Target, a bacterial DUF192 domain-containing protein: MLFIYPQEQNLSFWMKNTKIPLSIAFINSEEIITQIDSMTPYSLMSHTSKEKVKYALEMEQGWFSKNGIEVGNKVDLSPEIRSLKTE

Starting minibinder: SFLERHGLGGANIDVEAATDYVVRRLEREGPKDSDRKLEVAMSAFVDFLEENGVTLSHRVQNYLMTRAKNFFIDEGKPFTEENLLEFVRRVIQ

Folding the sequences together gives this model.
Amino acid sequence: MLFIYPQEQNLSFWMKNTKIPLSIAFINSEEIITQIDSMTPYSLMSHTSKEKVKYALEMEQGWFSKNGIEVGNKVDLSPEIRSLKTE
Amino acid sequence: SFLERHGLGGANIDVEAATDYVVRRLEREGPKDSDRKLEVAMSAFVDFLEENGVTLSHRVQNYLMTRAKNFFIDEGKPFTEENLLEFVRRVIQ
Repeated sequence: MLFIYPQEQNLSFWMKNTKIPLSIAFINSEEIITQIDSMTPYSLMSHTSKEKVKYALEMEQGWFSKNGIEVGNKVDLSPEIRSLKTE
Repeated sequence: SFLERHGLGGANIDVEAATDYVVRRLEREGPKDSDRKLEVAMSAFVDFLEENGVTLSHRVQNYLMTRAKNFFIDEGKPFTEENLLEFVRRVIQ
């Protein structure tokens, strides 16, 4: 699931009412991953981006590792951006 | 409103009642730092909306969570009844 913001800012995410283990990548306006967090099902703990970012990408837990994706990688978000309306 | 922007109803939800519900939850649970206050307050608010017929998807909850962090943490607005009322009003109205 891709989240899009109108400008770079610190983002906060939680797992209230979410039963599936997720990982989140925080992505800046240059489409560079700045942070990846693992999120525990049902947890109210907030996961906040340490840097100002424009996007967040949620995937099932382990997906980034399985695909060799790590902090500092550039990701191509253009297919997802073209299919979504921005907030 | 935030709810309206995300295609949700709920403009008729009582802003003062929602605020009072959140305030009581914060008082009862007694969180000490701003991050715990944010988590408790937003959990209470989401629960209140659901009890009043507005269920937020995971996507919408996380947009709400970031807005709340910006308001209470980044802008540094304390978790007073006045500030909670203002935030709740922006979401509902």

The site combines target strand residues, including Met1, Phe3, Tyr5 and Glu58, with loops that carry Trp14, Lys16, Leu44 and Ser46. The binder's third helix lies against those loops, while its fourth runs past the strands and the stretch from target Gln9 to Thr18. All structures and outcomes here are computed, with nothing measured in a lab. Each step alters the template, the best design so far.

The first step, His58Met, lowers predicted affinity. The binder's histidine rests against target Met1 and hydrogen-bonds to target Thr18 and Glu58, whereas methionine only grazes all three. A greasy side chain is probably a poor substitute for a ring with polar nitrogens here.

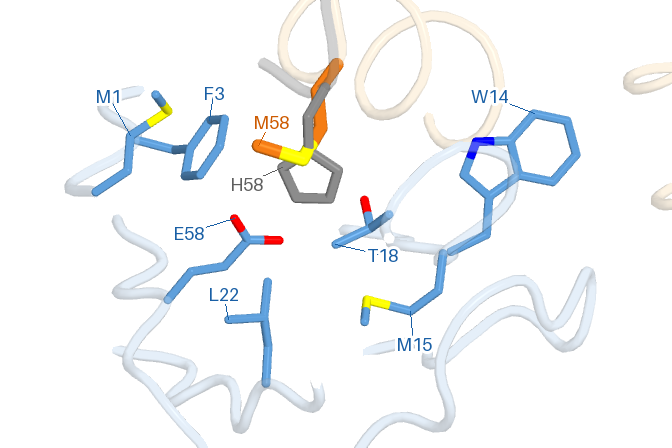
His58Met near target Met1, Thr18 and Glu58, with the old side chain gray, the new one orange and target residues blue. Throughout, dashed lines are the polar contacts of just the one model drawn; a bond that most other predictions lack is treated as absent in the text.

With Arg5Lys + Glu39His, computed binding goes down. Neither residue at binder position 5 holds a lasting contact. Glu39 lies against target Leu44 and Met45 and hydrogen-bonds to both the side chain and backbone of Ser46, while histidine reaches only Ser46 and misses its backbone. That makes position 39 the likelier cause, though the pair is not separated.

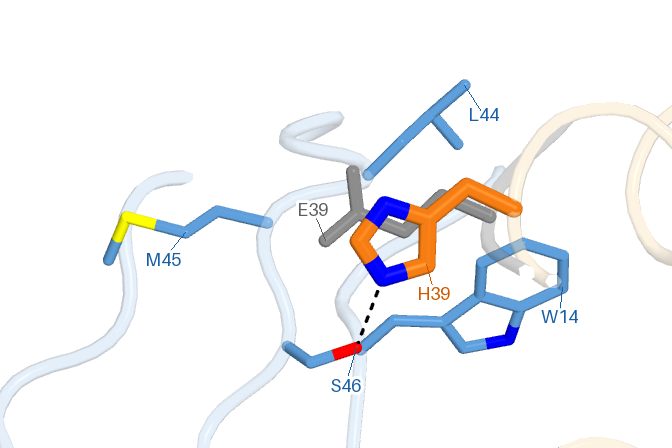
Glu39His beside target Leu44, Met45 and Ser46.

Ser43Ala + Arg67Glu is predicted to bind more weakly. Alanine keeps the serine's contacts with target Trp14, Lys16 and Leu44 but cannot hydrogen-bond to Lys16. Binder position 67 has no steady partner before or after, yet its charge reverses, so either replacement could be responsible.

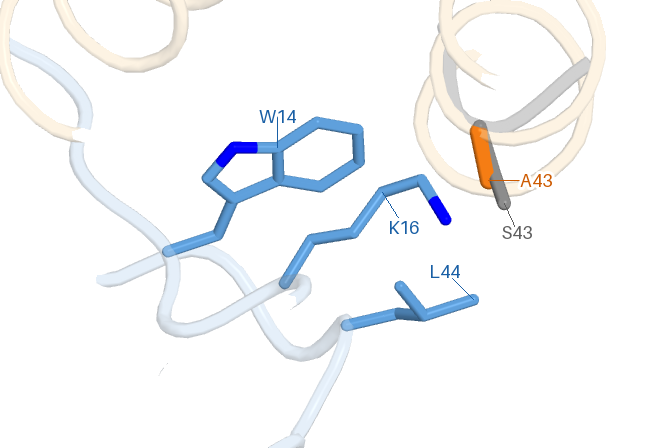
Ser43Ala among target Trp14, Lys16 and Leu44.

Asn62His is expected to reduce affinity sharply, and the complex can no longer be placed with confidence. The binder's asparagine sits against target Phe3 and Phe13 and hydrogen-bonds to the backbone of Trp14. A rigid ring may be unable to make that bond in the space available.

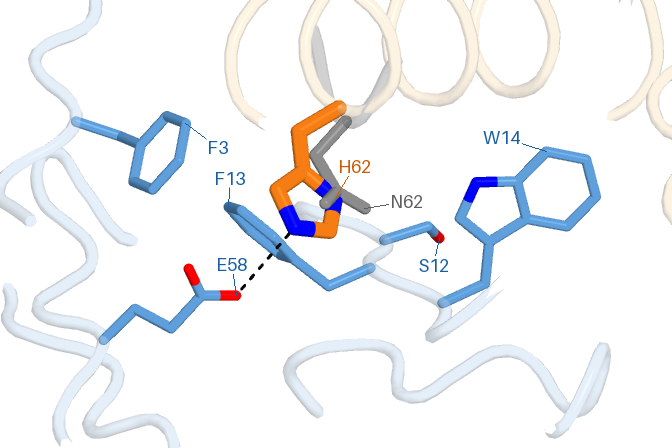
Asn62His with target Phe3, Phe13, Trp14 and Glu58.

His6Ala leaves predicted affinity about the same, and the template stays. Alanine gives up the histidine's hydrogen bond and contact with Glu87, the target's last residue. Chain ends are often mobile, which may be why this link seems to be worth little.

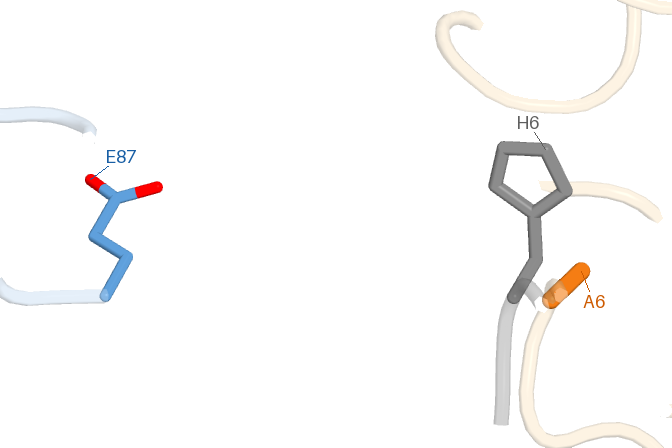
His6Ala opposite target Glu87.

Computed binding also holds level with Tyr63Ala, which is not kept. The binder's tyrosine touches target Phe3, Tyr5 and Glu87 and hydrogen-bonds to the backbone of Ile4, while alanine merely brushes Tyr5. New contacts elsewhere, including a salt bridge from binder Arg59 to target Glu87, may make up the difference.

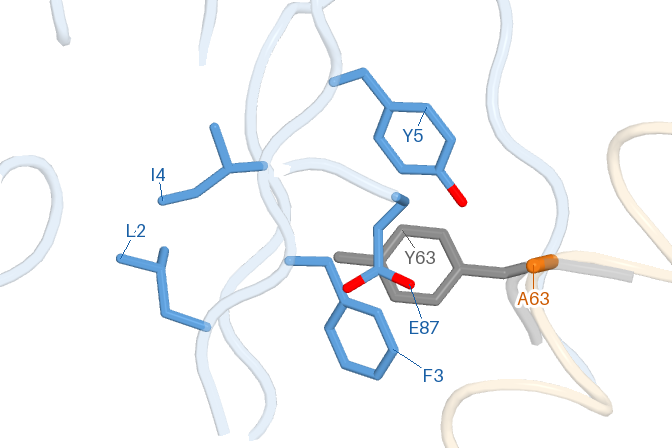
Tyr63Ala beside target Phe3, Ile4, Tyr5 and Glu87.

For Gln61Tyr, predicted affinity is lower. The glutamine's hydrogen bond to target Trp14 gives way to a ring leaning on Trp14 and Lys16. Binder Ser43 and Glu39 also lose contacts, suggesting that the added bulk unsettles the neighboring helix.

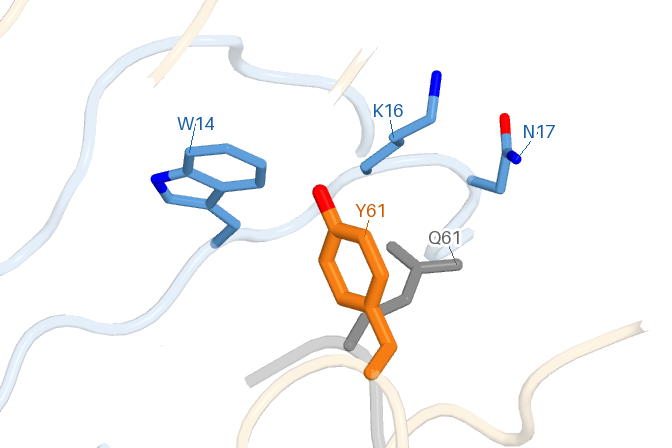
Gln61Tyr near target Trp14, Lys16 and Asn17.

Ser43Met makes no real difference to computed binding and is set aside. Methionine still touches target Trp14 and Leu44 but lets go of Lys16. The serine's hydrogen bond therefore looks dispensable, at least when a flexible hydrophobic chain takes its place.

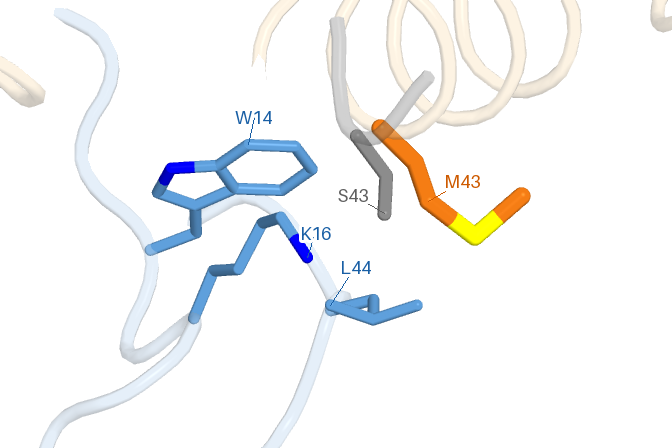
Ser43Met among target Trp14, Lys16 and Leu44.

Glu39Pro + Asn62Lys is predicted to bind far more weakly, with no reliable arrangement of the two chains. Proline removes the carboxylate that holds target Ser46 and can distort a helix. Lysine replaces the amide bonded to the backbone of target Trp14 with a long, charged chain. Either could be enough.

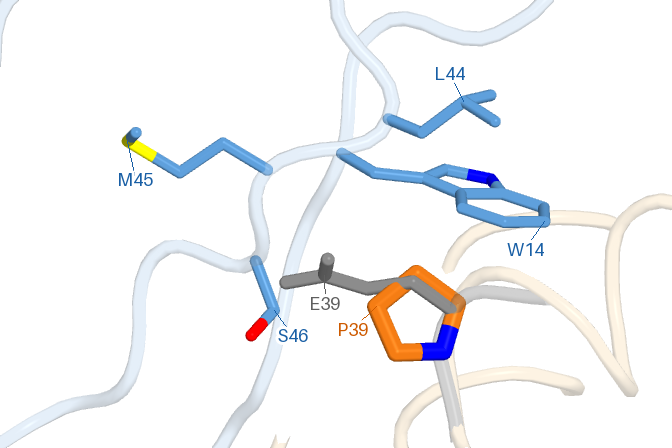
Glu39Pro, laid onto the template's pose, with target Leu44, Met45 and Ser46.

Asp47Arg sends computed binding steeply down and leaves the binder's position uncertain. The aspartate forms a salt bridge with target Lys16, so arginine presumably turns an attraction into a repulsion.

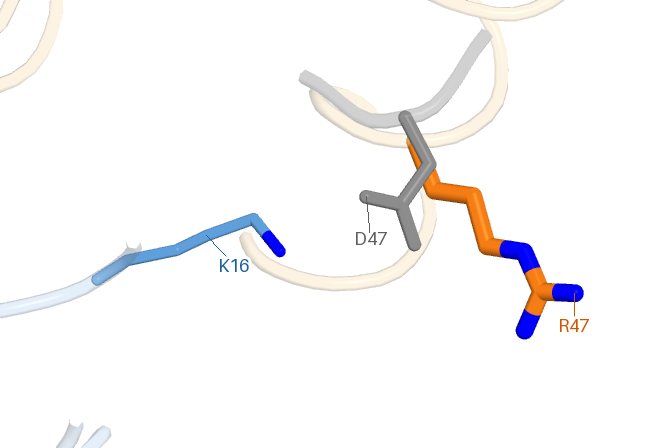
Asp47Arg facing target Lys16.

With Ser43Tyr, predicted affinity is much lower, and no dependable complex emerges. The serine is tucked among target Trp14, Lys16 and Leu44. Since methionine is tolerated there, the likely trouble is a broad, stiff ring that cannot bend to fit.

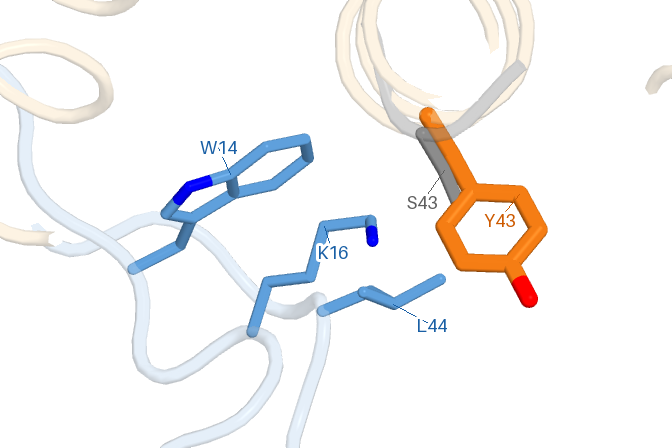
Ser43Tyr among target Trp14, Lys16 and Leu44.

Arg59Lys + Tyr63Arg is expected to enhance affinity, and it becomes the template. Lysine stays against target Met1 and Phe3 but drops the hydrogen bond to the Leu2 backbone. The new Arg63 keeps only target Phe3 of the tyrosine's partners. Binder Gln61 gains a bond to the backbone of target Lys16, but so it did with His6Ala, to no predicted benefit. The contacts do not explain the gain, and neither replacement can be credited alone.

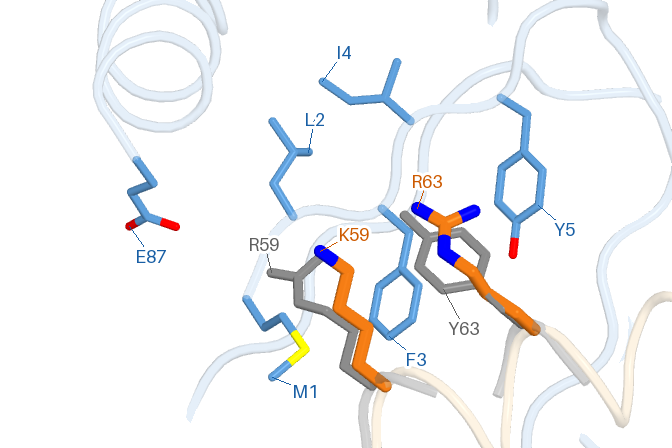
Arg59Lys + Tyr63Arg along target Met1 to Tyr5, with Glu87.

On this template, Asp74Trp lowers predicted affinity. The aspartate hardly reaches target Asn10, while tryptophan spreads over Asn10, Leu11 and Thr48. Binder Asn70, however, loses its hydrogen bond to target Gln9. Covering more of this largely polar edge may not repay the disturbance.

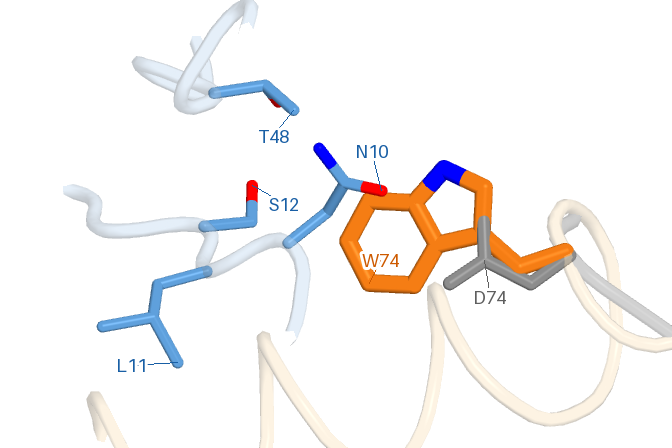
Asp74Trp near target Asn10, Leu11 and Thr48.

Asn62Gln is predicted to bind more tightly and is carried forward. Glutamine preserves the contacts with target Phe3 and Phe13 and the bond to the Trp14 backbone, then adds a hydrogen bond to target Glu58. Binder Lys69 also picks up target Asn10. One extra methylene seems to give the amide useful reach, with a flexibility that histidine lacks.

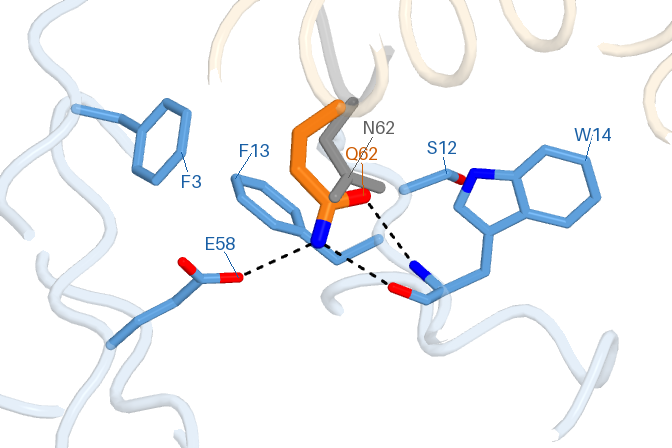
Asn62Gln with target Phe3, Phe13, Trp14 and Glu58.

Gln61Glu leaves computed binding essentially unchanged, so the template keeps glutamine. Both side chains lie against target Trp14. Glutamate trades the bond to the target's Lys16 backbone for hydrogen bonds to Trp14 and Asn17, apparently an even exchange.

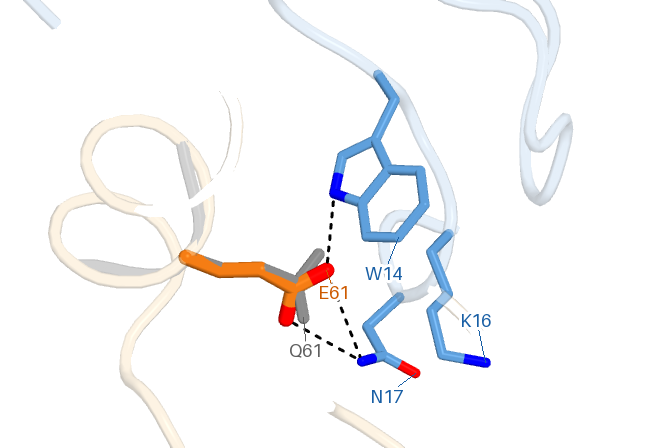
Gln61Glu near target Trp14, Lys16 and Asn17.

Val46Ile + Asp47Ala is expected to reduce affinity greatly, and the modelled complex becomes unreliable. Both original binder residues engage target Lys16, valine by nonpolar contact and aspartate by its salt bridge. Losing that bridge would fit the Asp47Arg result, although crowding by isoleucine cannot be excluded.

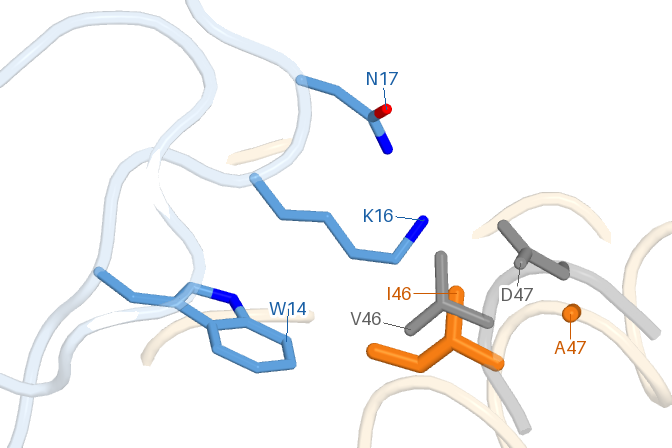
Val46Ile + Asp47Ala by target Trp14, Lys16 and Asn17.

Computed binding drops heavily with Gln61Arg, which yields no trustworthy placement. The glutamine lies against target Trp14 and bonds to the Lys16 backbone, so arginine would bring extra length and positive charge close to that lysine. With glutamate tolerated and tyrosine unfavorable, this position seems to prefer a medium-sized polar side chain that is not positive.

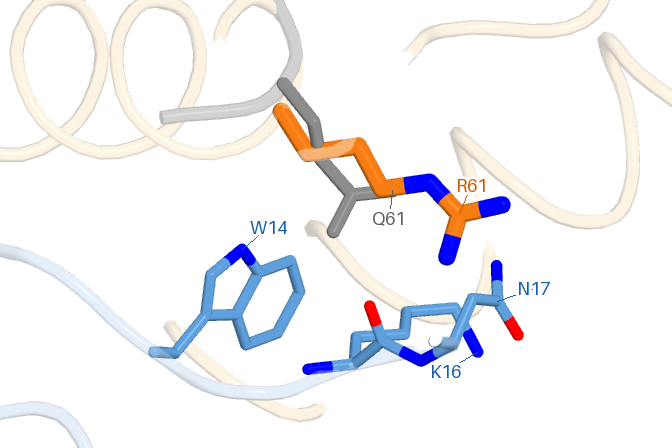
Gln61Arg, laid onto the template's pose, with target Trp14, Lys16 and Asn17.

With Lys59Tyr, predicted affinity is higher, and the replacement is kept. Tyrosine meets the same target residues as lysine, Met1 and Phe3, and binder Arg63 gains contact with target Tyr5. An aromatic ring plausibly covers this hydrophobic patch better than a slender, charged chain does.

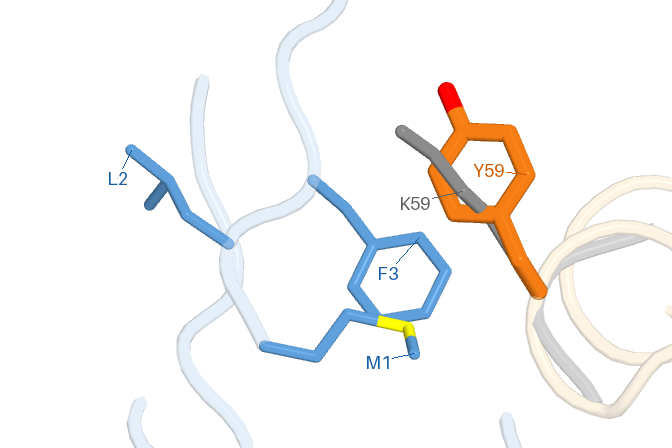
Lys59Tyr beside target Met1, Leu2 and Phe3.

The best design overall differs from the start by Arg59Tyr + Asn62Gln + Tyr63Arg, all on the fourth helix. It is predicted to bind much more tightly than the starting minibinder, through a confidently modelled interface.

Final sequence: SFLERHGLGGANIDVEAATDYVVRRLEREGPKDSDRKLEVAMSAFVDFLEENGVTLSHYVQQRLMTRAKNFFIDEGKPFTEENLLEFVRRVIQ

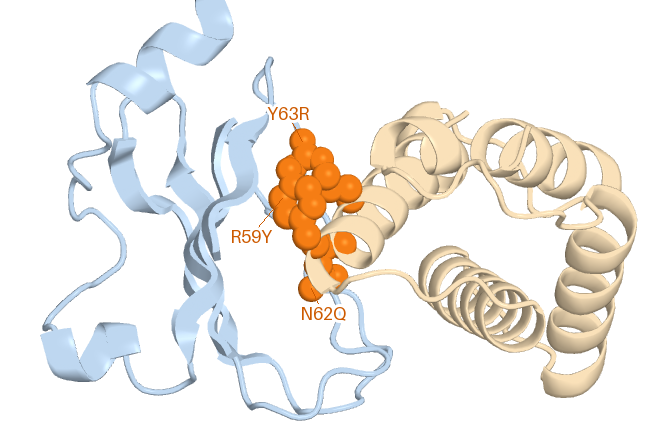
The final complex, with the target pale blue, the binder pale orange and the side chains that differ from the start as orange spheres.

On the binder's fourth helix, the predictions favor an aromatic ring at 59 over target Met1 and Phe3, flanked by well-placed polar groups. Histidine at binder 58 bonds to target Thr18 and Glu58, and glutamine at binder 62 links the target's Trp14 backbone to that same glutamate. Binder position 61 suits glutamine or glutamate beside target Trp14. Arginine at binder 63 ends up against target Tyr5 and bonded to the Ile4 backbone, though its own contribution is never isolated.

On the third helix, they favor aspartate at 47 to pair with target Lys16, and a small or flexible side chain at 43. Glutamate at binder 39 looks worth keeping for its hold on target Ser46, although it is only ever changed alongside another residue.

The predictions argue against positive charge at binder 47 or 61, near target Lys16, and against methionine at binder 58. They also disfavor the rings tried at binder 43, 61, 62 and 74, while contacts with the target's terminal Glu87 appear optional.